# Pairing a minibinder with a strand of a YbgC/FadM thioesterase

A tyrosine, flanked by two arginines, stood at one end of the binding site on this target, a YbgC/FadM family acyl-CoA thioesterase from Actinomycetota. The binder was a 77-residue miniprotein. All structures and effects on binding described here were inferred by computation, and none was observed experimentally.

Target sequence: MVRETVLRVRYSEIDAQGHVNNANYLSYFEVGRVEWLRDAGHSYREMEERGYGFVVVEALVRYRRAAYFDDELKIRTEISDLSRASVQFAYEVLREDGLVATGHTRHAYVDLASGKPIRMPKELDLLGSG

Starting binder: NPDERLKDIYNAAGFRVILFAVEGQAAFKFVAEDEDGEQATILIRVPPDGFTEEDEERAKRRVEEILAEIAREEAAR

Computed backbone of the complex, before any changes:
């Protein structure tokens, strides 16, 4: 299931060269992932209250075009790989004239108290959310 | 050394490797860059017990996927 989230580039996200600092794309991915999960019925806050969460173990960003202050960006987010041990989200960051960035993040499910990896919690059935 | 083998996989594919800390944990940053700037960045946290053979195989597949994607995009121009 692909879901879209819209955001607008803020001045604090711009580097000295006048465009979005490359490190901010991971934050844009996070916005898309958090909203994807919320729309699927799984808020990060509720997961934390139940004692489990996600830890990013790998991230990829591909930079296609620069983005600038006040650009409106669409973040298209979907699950691209899923197992009992991990979930991978894929992202496209778009402006009206095309792709700005693409990438993915891979996450382990963790028990928050111990910090140790766990299998996908029963309450977090992502297989049906697709 | 599994950490060195992981770095070697990315280096052999042309990525520049940077070791750094993320929130006090070791991580690798691999950068594919051409004359127009950064084309791709990969961040991988170093697990407490080090990388495994499964991690190395995942790295090889990832590198192949990224390079294939770059090649397809260049061909589509």
């Amino acid at each position: 299931m692909v879901r879209e989230t819209v955001l607008r580039v803020r001045y604090s996200e711009i580097d000295a060269q006048g465009h979005v600092n490359n490190a901010n794309y991971l934050s844009y991915f996070e916005v898309g992932r958090v909203e994807w999960l919320r729309d699927a019925g799984h808020s990060y806050r509720e997961m934390e209250e139940r004692g489990y969460g996600f830890v990013v173990v790998e991230a990829l960003v591909r930079y296609r075009r620069a983005a600038y202050f006040d650009d409106e960006l669409k973040i298209r987010t979907e699950i691209s790989d899923l197992s009992r041990a991990s979930v991978q989200f894929a992202y496209e960051v778009l402006r009206e004239d095309g792709l700005v960035a693409t990438g993915h993040t891979r996450h382990a499910y963790v028990d928050l108290a111990s910090g140790k990896p766990i299998r996908m919690p029963k309450e977090l059935d992502l297989l049906g959310s697709g | 050394n599994p950490d060195e083998r992981l770095k070697d996989i990315y280096n052999a594919a042309g990525f520049r490797v940077i070791l750094f800390a993320v929130e006090g944990q070791a991580a690798f940053k691999f950068v594919a860059e051409d004359e127009d700037g950064e084309q791709a960045t990969i961040l991988i946290r170093v697990p407490p017990d080090g990388f495994t053979e499964e991690d190395e195989e995942r790295a090889k597949r990832r590198v192949e996927e990224i390079l294939a994607e770059i090649a397809r995009e260049e061909a589509a121009r």

In the starting model, the binder's fourth strand paired with a target strand. Binder residues Gln39, Thr41, Leu43 and Arg45 made backbone hydrogen bonds to target Tyr63, Val61, Ala59 and Val57, respectively. The binder's helix lay alongside, meeting target Glu58, Leu60, Arg62 and Arg64. Each mutant was made from, and compared with, the best design so far, called the incumbent.

## Mutant 1: L43K and R58D

With L43K and R58D, the design was expected to be a much weaker binder. Binder Leu43 had paired with target Ala59, while helix residue Arg58 had lain near target Arg106. Aspartate might have relieved that repulsion, but no reliable complex emerged. Placing a charged lysine near target Leu26 may have been costly. The starting design remained the incumbent.

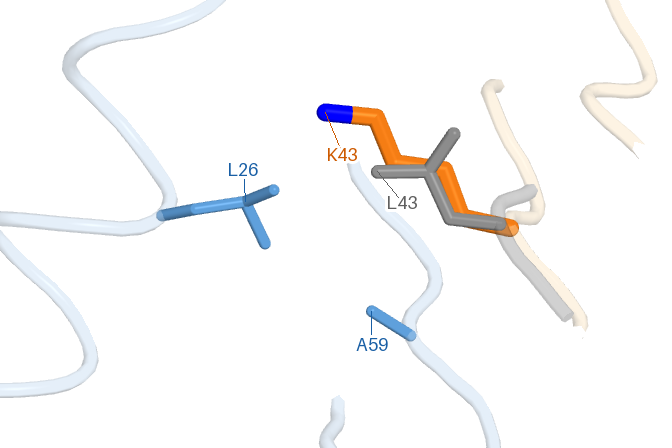
L43K overlaid on the earlier pose near target Leu26 and Ala59, with the old side chain gray, the new one orange and target residues blue. Each close-up shows one of several predicted models, with close polar atoms joined by dashes; only those that persist from model to model count as bonds in the text.

## Mutant 2: T41V and L43P

T41V and L43P also gave a much weaker predicted binder and were discarded. The model could not place this mutant with confidence. Valine lacks the hydroxyl with which binder Thr41 had hydrogen-bonded to target Tyr63, and proline lacks the backbone NH used in strand pairing, here with target Ala59. Either loss could have been responsible.

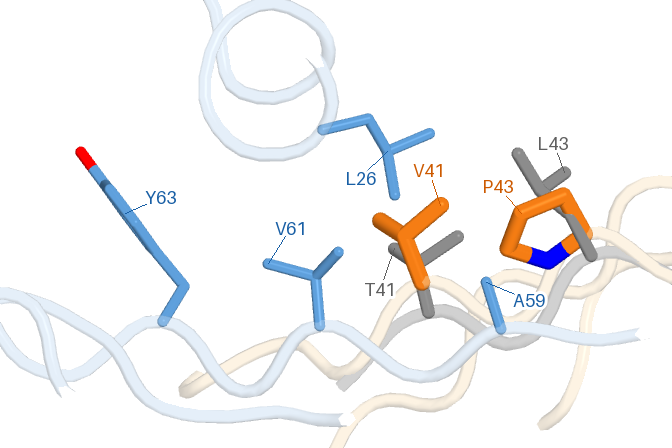
T41V and L43P beside target Leu26, Ala59, Val61 and Tyr63.

## Mutant 3: Q39R and E74D

The mutant carrying Q39R and E74D was expected to be a much stronger binder and became the incumbent. Binder Arg39 kept glutamine's backbone bonds to target Arg62 and Tyr63, although it brought positive charge near that arginine. Helix position 74 had no persistent contact before or after, and binder Ala40 lost its packing against target Arg62. These contacts did not explain the gain.

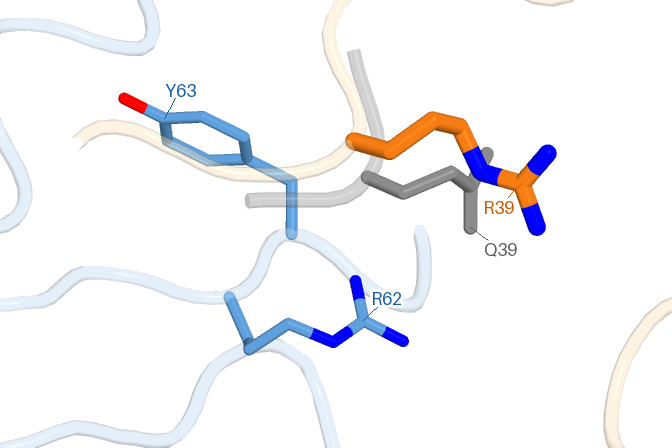
Q39R beside target Arg62 and Tyr63.

## Mutant 4: I44K and I70K

A much weaker binder was predicted for I44K with I70K, so neither was kept. On the binder's strand, Lys44 formed a salt bridge to target Glu58, which isoleucine had only grazed, but binder Arg62 lost its own bridge to that glutamate. In the helix, Lys70 gave up a slight contact with target Arg62. Replacing two hydrophobic residues with charges may also have loosened the binder's strand-helix packing.

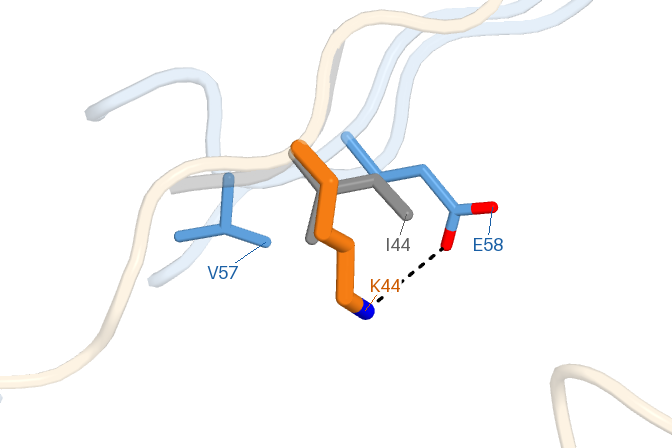
I44K beside target Val57 and Glu58.

## Mutant 5: A40L and E69L

Introducing A40L and E69L produced what was expected to be a far weaker binder, and the incumbent stood. Binder Leu40 packed against target Leu60 and Arg62, where alanine had made only glancing contacts. However, helix residue Leu69 could not replace glutamate's salt bridges to target Arg62 and Arg64. Lost charge pairing, crowding at position 40, or both may have outweighed the added packing.

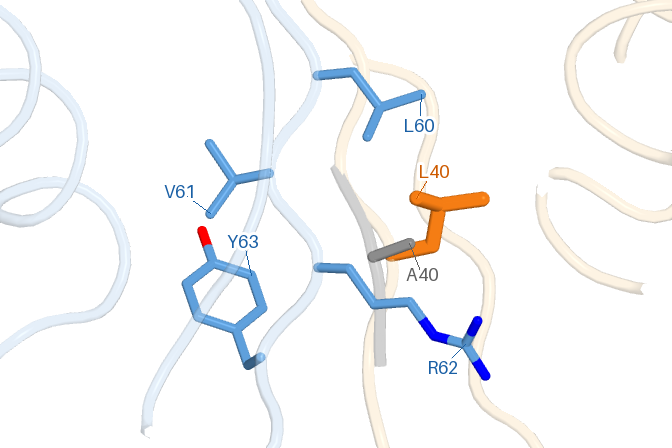
A40L beside target Leu60, Val61, Arg62 and Tyr63.

## Mutant 6: L43N and D49G

L43N with D49G was expected to yield a stronger binder, and both were carried forward. Binder Asn43 preserved the backbone pairing with target Ala59, and loop position 49 had no steady contact in either form. Elsewhere, binder Arg39 gained packing against target Tyr63, as did binder Ile44 and Ile66 against target Glu58, while binder Glu38 left target Asn22 and Tyr63. The interface may have settled more favorably, but neither mutation could be credited alone.

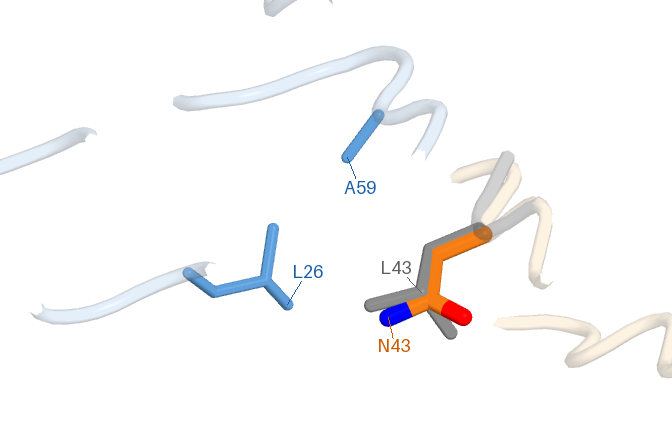
L43N beside target Leu26 and Ala59.

## Mutant 7: E23A and R45A

After E23A and R45A, the design was expected to be about as strong a binder as the incumbent, which was retained. Binder Ala45 lost arginine's packing against target Val55 but kept both packing and backbone pairing with target Val57. Loop position 23 made no lasting contact either way. The long side chain at position 45 therefore appeared dispensable.

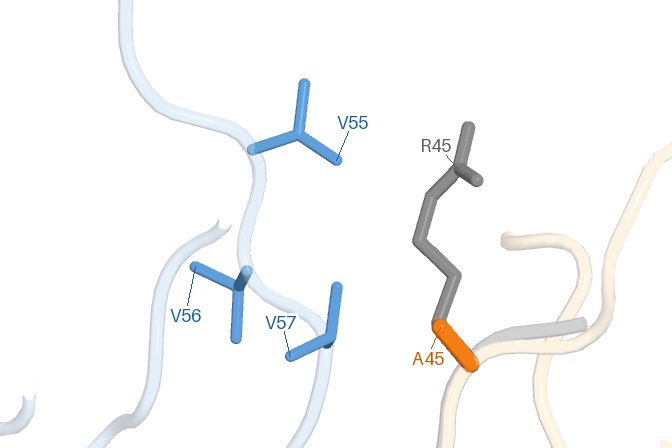
R45A beside target Val55, Val56 and Val57.

## Mutant 8: R5D and D34N

R5D and D34N made for a much weaker predicted binder and were dropped. Neither original residue, on the binder's first and third strands, had consistently touched the target, yet the mutant had no dependable binding position. Interface contacts offered no explanation, though the altered charges might have disturbed the binder's fold.

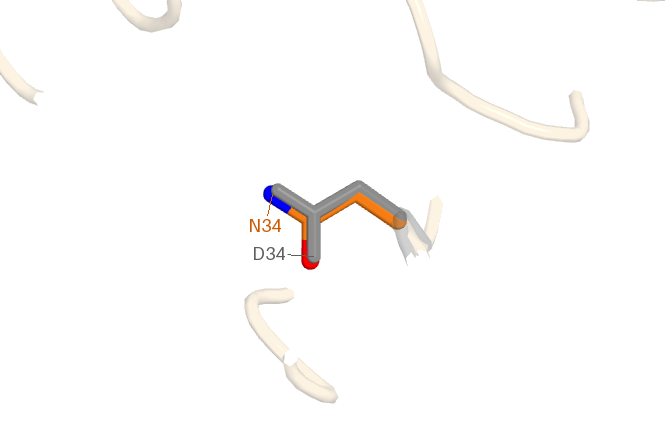
D34N overlaid on the earlier pose, with no target residue near enough to draw.

## Mutant 9: A12V and A68E

Predicted binding was essentially unchanged by A12V and A68E, and the incumbent stayed. Position 12, on the binder's first strand, and position 68, in its helix, lacked steady target contacts before and after. The added bulk and charge were apparently tolerated there.

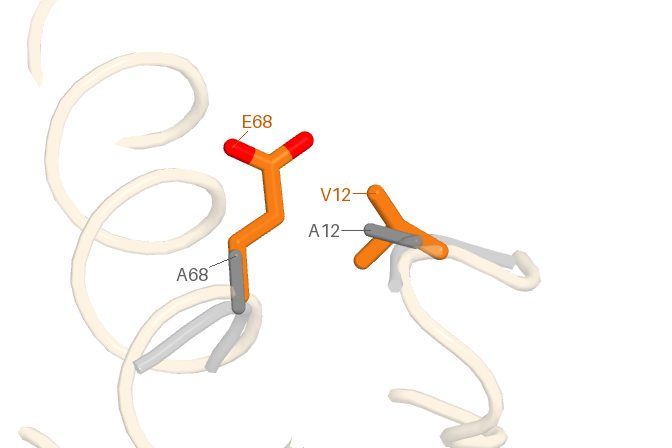
A12V and A68E, with no target residue near enough to draw.

## Mutant 10: A40L and I66A

Combining A40L with I66A was expected to give a far weaker binder, so the pair was rejected. No trustworthy complex was obtained. In the incumbent, binder Ala40 rested against target Arg62, and helix residue Ile66 covered target Glu58 and Leu60. Alanine at 66 probably gave up that hydrophobic cover, although Leu40, shared with mutant 5, was also suspect.

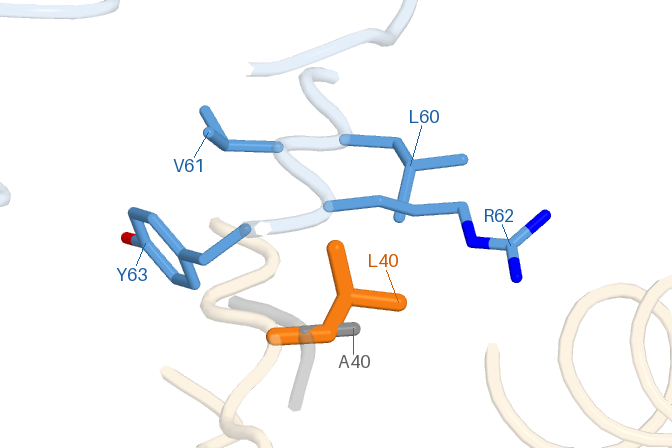
A40L overlaid on the earlier pose near target Leu60, Val61, Arg62 and Tyr63.

## Mutant 11: E73Y and D74E

The E73Y and D74E mutant was expected to be a much weaker binder and was set aside. Both helix residues formed salt bridges to target Arg62 in the incumbent, whereas the mutant could not be confidently positioned. Tyrosine removed one charge and glutamate extended the other, plausibly disrupting the acidic patch facing that arginine.

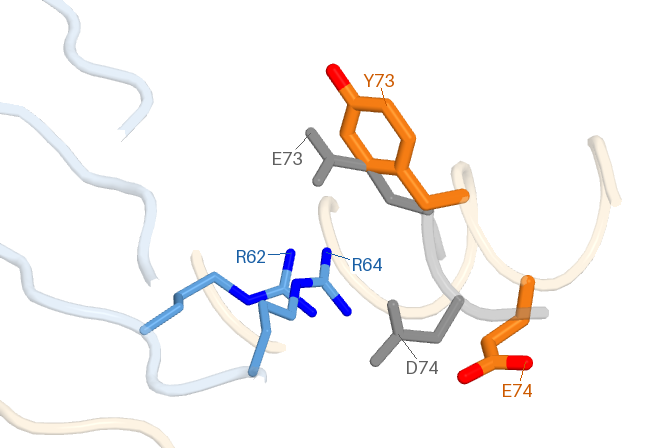
E73Y and D74E overlaid on the earlier pose near target Arg62 and Arg64.

## Mutant 12: A26D and R77Q

For A26D with R77Q, the prediction was a much weaker binder, and neither was adopted. Glutamine removed the binder's terminal arginine from near target Arg64, which should have eased repulsion, yet no reliable complex resulted. Binder Ala26 had made no steady target contact, so the interface left the loss unexplained. Aspartate, a poor strand former, may have destabilized the third strand.

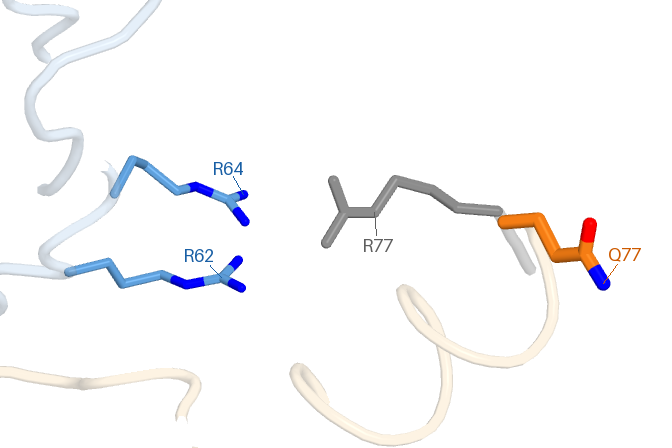
R77Q overlaid on the earlier pose near target Arg62 and Arg64.

## Mutant 13: A40S and I42V

A40S and I42V were expected to make neither a stronger nor a weaker binder, leaving the incumbent in place. Binder Ser40 packed against target Arg62 as alanine had. The shorter Val42 only brushed target Leu60, and binder Arg39 lost its packing against target Tyr63. These modest strand changes were apparently absorbed.

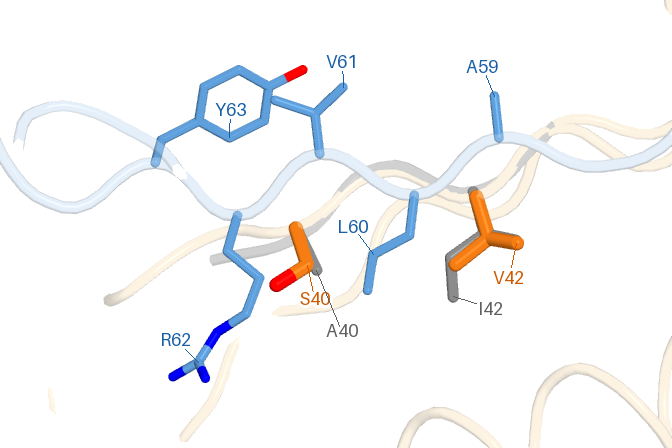
A40S and I42V beside target Ala59 through Tyr63.

## Mutant 14: N43F and D74T

With N43F and D74T came a far weaker predicted binder, which was not kept. Binder Phe43 maintained the pairing with target Ala59 and added packing against target Leu26, but Thr74 lost the salt bridge to target Arg62. Binder Glu23 also approached target Glu30 and Arg33, suggesting that the bulky ring had altered the fit.

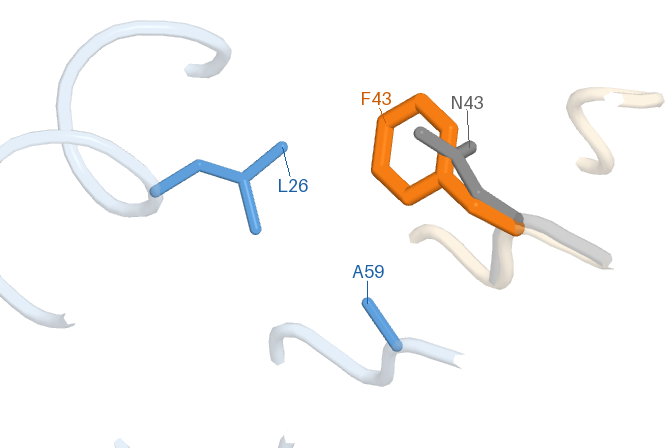
N43F beside target Leu26 and Ala59.

## Mutant 15: R39N and E73Y

The design bearing R39N and E73Y was expected to be a much weaker binder, and the incumbent held. Binder Asn39 kept its backbone pairing with target Tyr63 but no longer packed against it. Tyr73 exchanged the salt bridge to target Arg62 for a faint contact with target Arg64, and the binder shifted position. As in mutant 11, losing Glu73 was a plausible contributor.

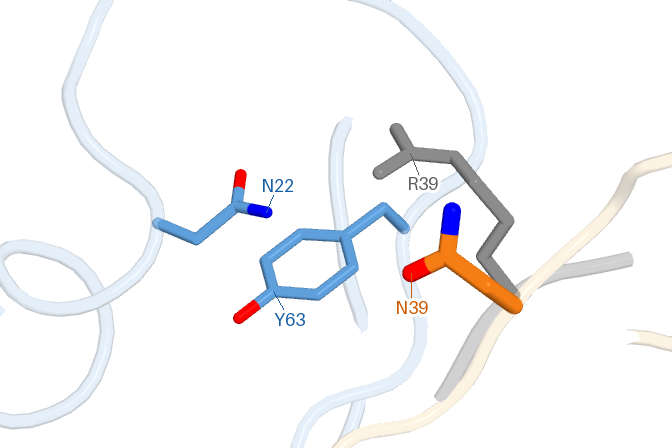
R39N beside target Asn22 and Tyr63.

## Mutant 16: T41I and N43M

T41I and N43M were expected to produce a much weaker binder and were rejected. Both binder residues kept their backbone pairing, but Ile41 lost the side-chain hydrogen bond to target Tyr63. Met43 reached target Leu26, as phenylalanine had, while binder Arg39 and Ile42 lost their packing against target Tyr63 and Leu60. Either the missing hydroxyl or the longer side chain could have upset the fit.

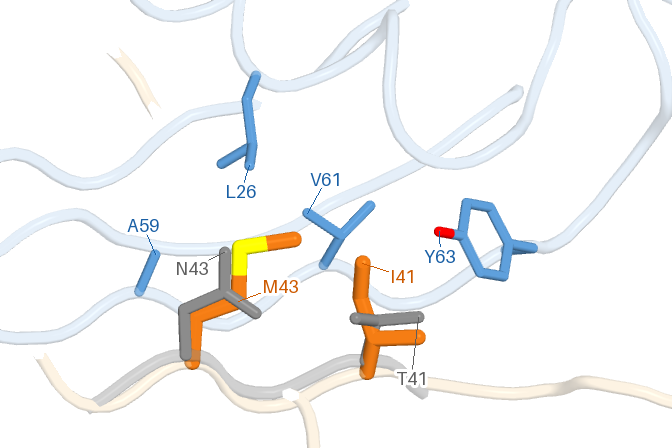
T41I and N43M beside target Leu26, Ala59, Val61 and Tyr63.

## The final design

The best design was mutant 6, carrying Q39R, L43N, D49G and E74D. Its interface was modelled with confidence, and it was expected to be a much stronger binder than the starting design.

Final binder: NPDERLKDIYNAAGFRVILFAVEGQAAFKFVAEDEDGERATINIRVPPGGFTEEDEERAKRRVEEILAEIAREDAAR

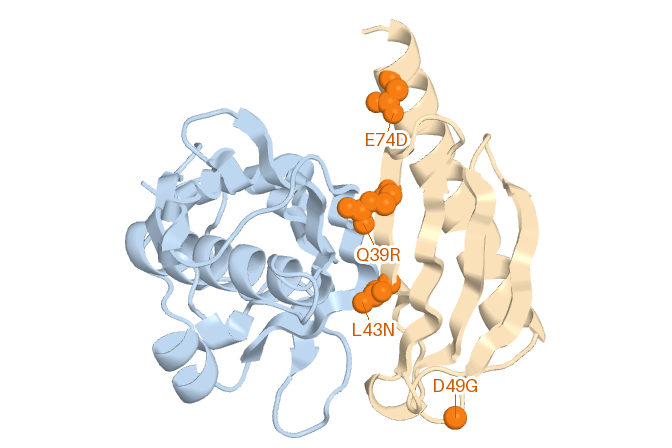
The final complex, with the target pale blue, the binder pale orange and side chains differing from the start shown as orange spheres.

## What the predictions favored

Because mutations came in pairs, individual preferences remained inferences. The predictions favored a binder strand paired through positions 39, 41, 43 and 45 with target Tyr63, Val61, Ala59 and Val57. The best design used arginine at 39 to pack against Tyr63, threonine at 41 to hydrogen-bond with it, and compact asparagine at 43. Alanine or serine suited position 40, isoleucine or valine suited 42, and alanine sufficed at 45.

Alongside the strand, the models favored hydrophobic binder residues at 44, 66 and 70 against target Glu58, Leu60 and Arg62. Binder Arg62 paired with target Glu58, while binder Glu38, Glu73 and Asp74 surrounded target Arg62.

The predictions argued against leucine at binder position 40, loss of the hydroxyl at 41, lysine, proline, phenylalanine or methionine at 43, and removal of the helix's acids at 69, 73 or 74. New hydrophobic contacts with target Leu26 or Leu60 did not by themselves signal a stronger predicted binder.